Client: The target is a Fic family protein from Halobacteria: MIENIREYIEESNKIEGVHEEQAVENSLAAWQYLQGKERLTHEVIRQAHLRIMERRQPDIAGEYRDCRVYVGGHVPPEPEQVKQLMTELLGAANRPETPVDALRWHVRFEKIHPFADGNGRVGRMLYWWHCRQIGVTPILFRAMDREGYYGLFRGGDASAD

The starting nanobody, numbered sequentially along its chain, is: QVKLEESGGGLVQAGRSLRLSCAASEHSENIFLTGWFRQAPGKERESVAVITTGGGPKSYADSVKGRFTISRDNAKKTLYLQMNSLKPEDTAVYYCAAFYFDVDASDSWGQGTQVTVSS

Consultant: Structures and binding changes alike are computed rather than measured, reflecting how a prediction model judges each variant's interface.

Client: What happens in the mutant with binder edits L33W and S59Y?

Consultant: It is computed to be strongly unfavorable. Originally, L33 in CDR1 rests against the target's V100 and L103, and S59 in CDR2 against its I139. The mutant cannot be placed reliably. The larger rings may crowd these spots, but neither edit can be singled out.

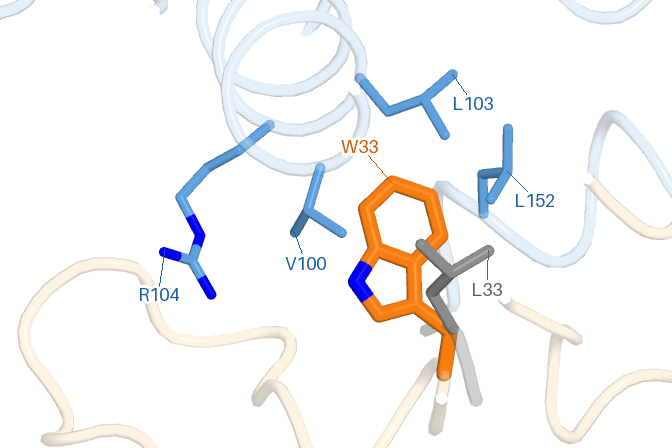
L33W near target V100 and L103, with the old side chain gray, the new one orange and target residues blue. Only one of the repeated predictions is pictured each time, with dashes for its possible hydrogen bonds; the description keeps to bonds found in a majority of the models.

Client: And F32D?

Consultant: That is computed to be about neutral, so the starting design stays. F32 touches target V100, L103, R104 and L152, whereas aspartate only grazes L152. The binder shifts, and its S47, P57 and F101 pick up target P99, I139 and L103 respectively, which may compensate.

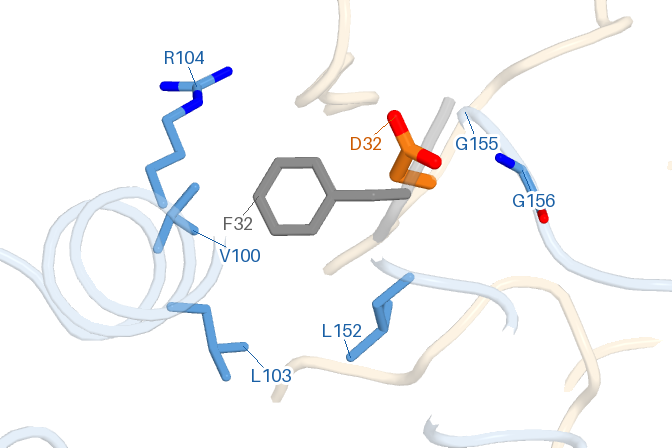
F32D with target V100, L103, R104 and L152.

Client: How about L33F with F99N?

Consultant: The pair is computed to be very unfavorable. Binder L33 and F99, in CDR3, both meet target V100, and the mutant has no dependable pose. Added bulk at 33 or a polar amide beside that valine could be responsible.

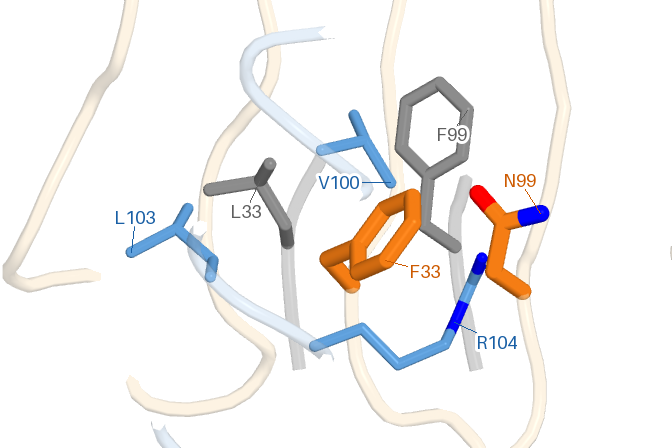
L33F and F99N with target V100, L103 and R104.

Client: What does L33K do alone?

Consultant: Its computed effect is severely unfavorable. Leucine's contacts with target V100 and L103 give way to an uncertain placement, probably because burying a charge against hydrophobic side chains is costly.

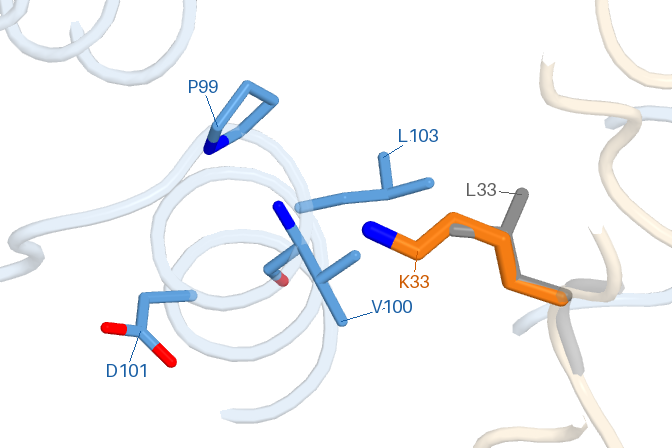
L33K, laid onto the earlier pose, with target V100 and L103.

Client: Suppose L33F comes with F99M?

Consultant: This mutant is also computed to be strongly unfavorable, with no trustworthy fit over target V100 and L103. Methionine keeps binder position 99 hydrophobic, so polarity there cannot explain both L33F mutants. The shared phenylalanine is a suspect, though losing F99 could matter too.

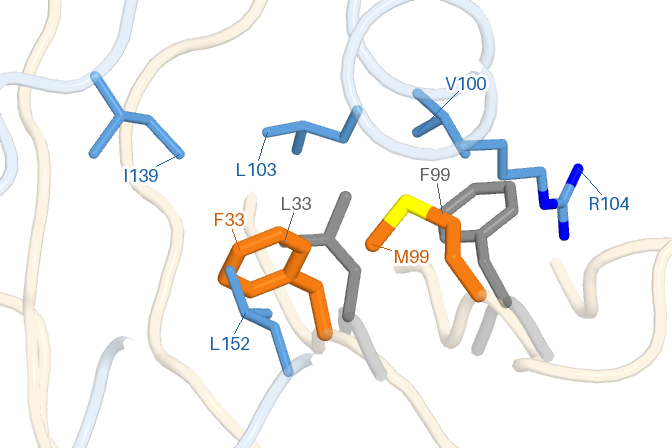
L33F and F99M with target V100, L103 and R104.

Client: And L33V?

Consultant: Computed binding is essentially unchanged, and the edit is not kept. Valine holds target V100 but loses L103, while binder S47 and P57 gain target P99 and I139. A smaller aliphatic side chain seems tolerated.

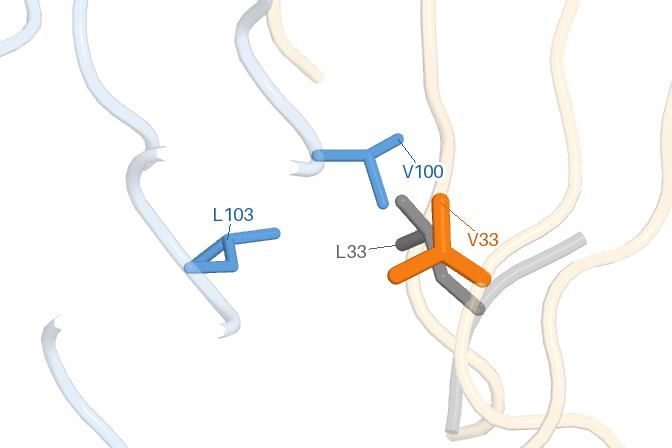
L33V with target V100 and L103.

Client: What about D107Y in CDR3?

Consultant: It is computed to be highly unfavorable. Binder D107 forms a salt bridge with target R104, which uncharged tyrosine cannot replace, and no convincing pose emerges. That suggests the charge pair helps anchor the loop.

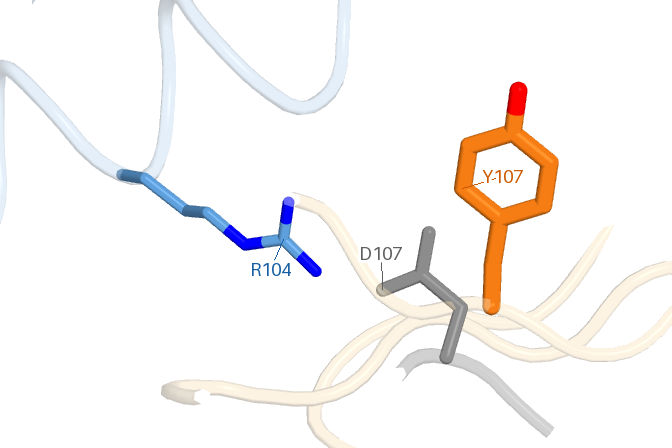
D107Y with target R104.

Client: How do L33F and Y100L fare together?

Consultant: They are computed to be unfavorable by a wide margin, leaving the binder's placement unresolved. Binder Y100 hydrogen-bonds to target R104 through backbone, which leucine could in principle preserve. Crowding by phenylalanine at target V100 and L103 is again plausible, but not isolated.

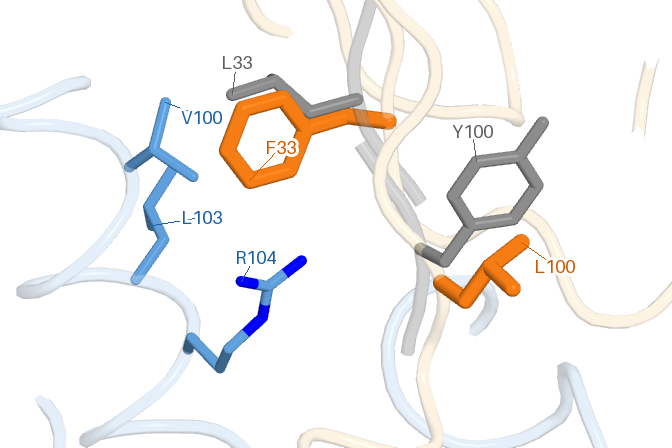
L33F and Y100L with target V100, L103 and R104.

Client: What does F101I give?

Consultant: This edit is computed to be favorable, making the mutant the best design so far. Phenylalanine lies against target L152 and G155; with isoleucine, the pose shifts and the side chain meets V107 and R108 on a target helix. A branched aliphatic group may fit well against valine and the hydrocarbon stretch of arginine.

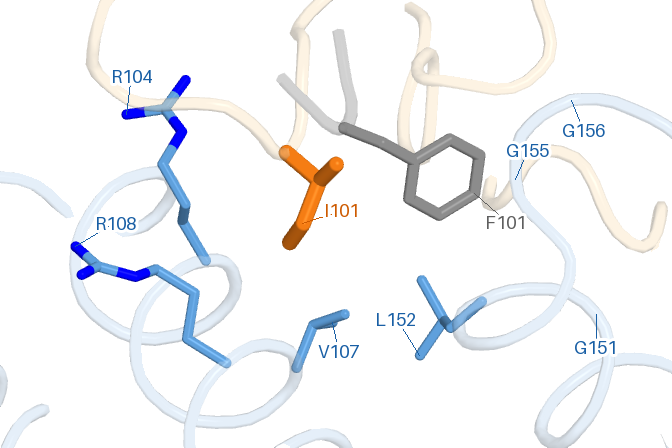
F101I with target V107, R108, L152 and G155.

Client: Keeping F101I, what about L33A and G54F?

Consultant: The computed result is unfavorable. Alanine gives up target V100 and only brushes L103. In CDR2, G54 skims target G148 and G151, while phenylalanine engages F141, G148, Y149 and L152. The binder adopts a different pose, so those additions may come at the expense of the overall fit.

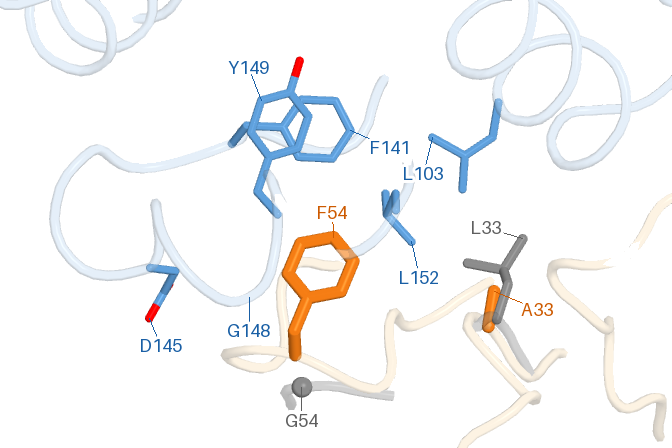
L33A and G54F with target L103, F141, Y149 and L152, the old binder laid onto the new pose.

Client: And G54F without L33A?

Consultant: It too is computed to be unfavorable, so G54 stays. The ring reaches the same target residues, but the binder shifts, separating its T52 from target L152 and its I101 from target V107. Bulk here seems to pull other contacts apart.

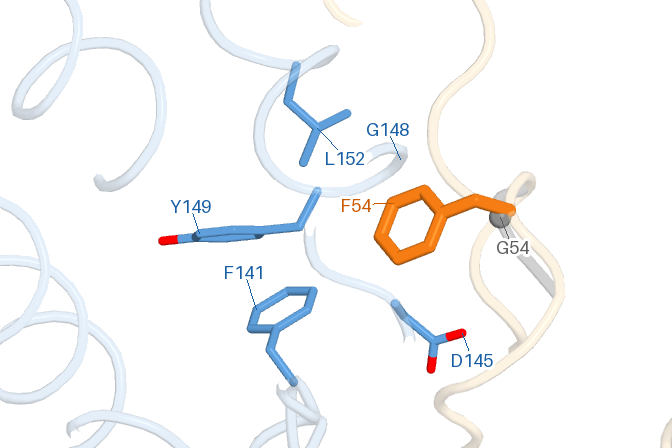
G54F with target F141, G148, Y149 and L152, the old binder laid onto the new pose.

Client: What comes of L33D plus G56K?

Consultant: That mutant is computed to be sharply unfavorable and has no reliable pose. Beforehand, binder L33 covers target V100 and L103, and binder G56 just reaches target G148. As with L33K, charge on that hydrophobic patch is a likely cause, although G56K may contribute.

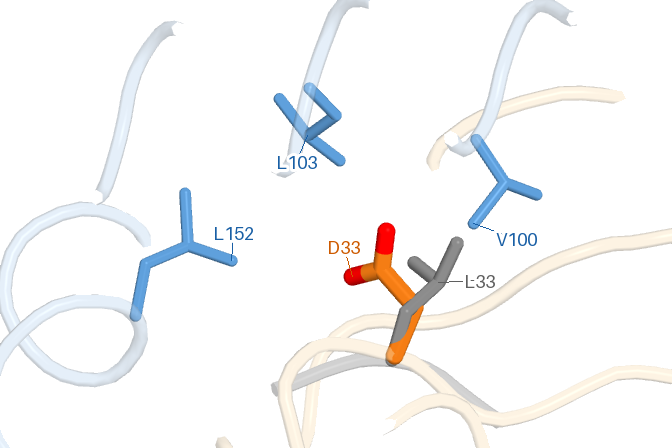
L33D, laid onto the earlier pose, with target V100, L103 and L152.

Client: How does P57I in CDR2 do?

Consultant: It is computed to be strongly favorable, and joins F101I in the best design so far. Proline touches target F141; isoleucine keeps that and adds G148 and Y149, although binder F32 loses target L152. The longer hydrophobic side chain probably covers this aromatic patch better, and removing proline may also free the backbone.

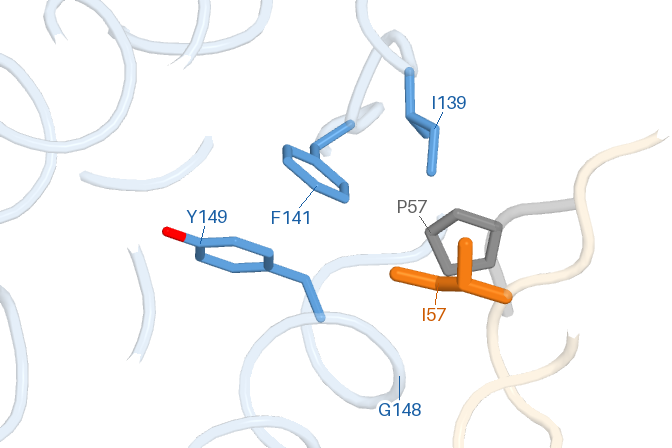
P57I with target F141, G148 and Y149.

Client: From there, what about L33A with I101L?

Consultant: Together they are computed to be favorable, and both carry forward. Binder L101 retains target V107, reaches K111 and makes a backbone hydrogen bond to R108. Binder A33 leaves target L103 and scarcely meets V100. As the pose shifts, binder F32 gains target V100 and L152, and framework F37 gains target T98, while binder I57 and S59 lose target Y149 and I139. Alanine may make room for this settling, but the credit cannot be divided.

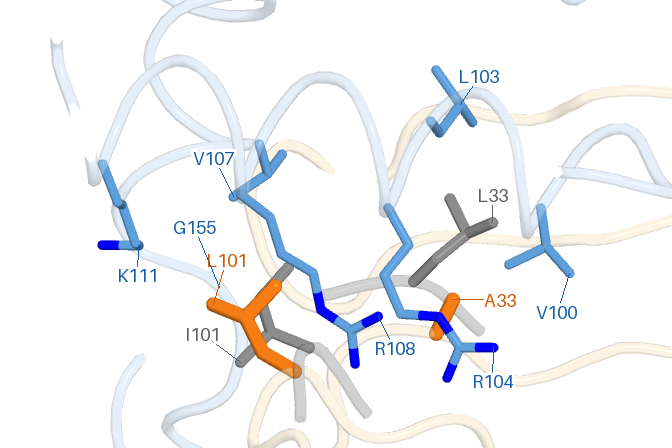
L33A and I101L with target V100, L103, V107, R108 and K111.

Client: And F99V with L101W?

Consultant: Against the best design so far, this is computed to be unfavorable, and neither edit stays. Valine keeps F99's contact with target V100 but not R104. Tryptophan holds target V107 and K111 and adds G155 and G156. However, binder positions 100 and 101 lose their backbone hydrogen bonds to target R108, and binder D107 loses its salt bridge. These losses apparently outweigh new hydrogen bonds from binder G55 and D62 to target G151 and T137.

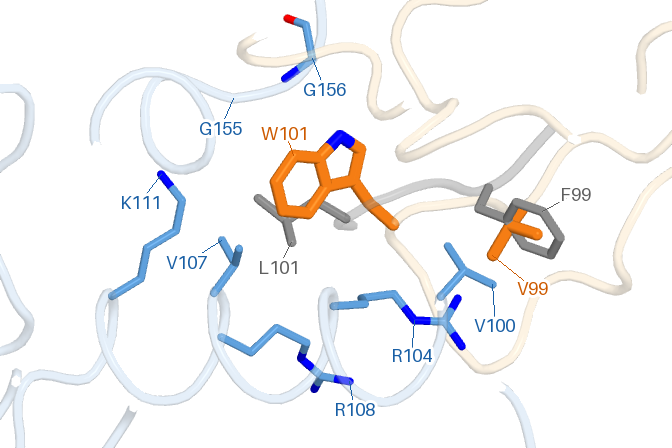
F99V and L101W with target V100, R104, V107, R108 and K111.

Client: What happens with I57D?

Consultant: The edit is computed to be heavily unfavorable. Isoleucine sits against target F141 and L152, whereas the aspartate mutant finds no credible placement. A carboxylate probably pays too much to shed water on that nonpolar surface.

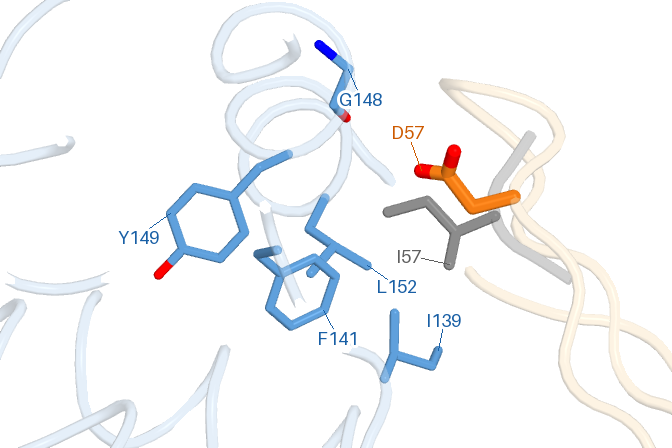
I57D, laid onto the earlier pose, with target F141, Y149 and L152.

Client: Which design is best overall?

Consultant: The one carrying L33A, P57I and F101L relative to the start. Its predicted binding is far better, with a confidently modelled interface: QVKLEESGGGLVQAGRSLRLSCAASEHSENIFATGWFRQAPGKERESVAVITTGGGIKSYADSVKGRFTISRDNAKKTLYLQMNSLKPEDTAVYYCAAFYLDVDASDSWGQGTQVTVSS

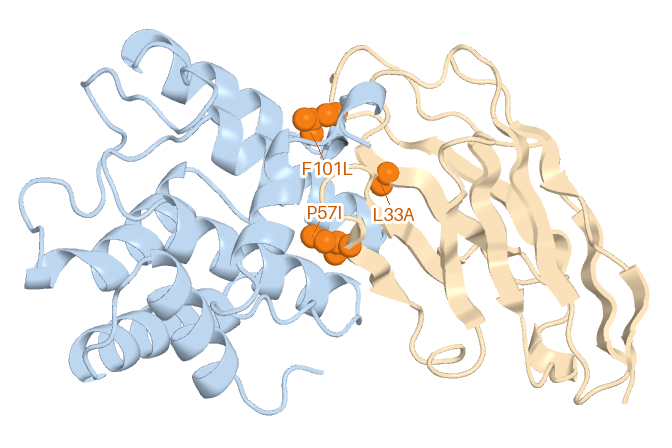
The whole final complex, with the target pale blue, the binder pale orange and side chains differing from the start as orange spheres.

Client: So what does this target want from a binder?

Consultant: The predictions favor hydrophobic side chains of fitting size: isoleucine at binder 57 against target F141 and L152, and leucine or isoleucine at binder 101 against target V107. Binder F32 and F99 cover the area around target V100, though F32 appears replaceable in the starting design. Binder 33 seems to suit leucine or something smaller and nonpolar, with alanine favored only alongside L101.

They also favor keeping the polar links to the target's arginines: the salt bridge from binder D107 to R104, and CDR3's backbone hydrogen bonds to R104 and R108. They argue against charge at binder 33, aspartate at 57, phenylalanine at 54 and, judging only from paired edits, aromatic rings at 33.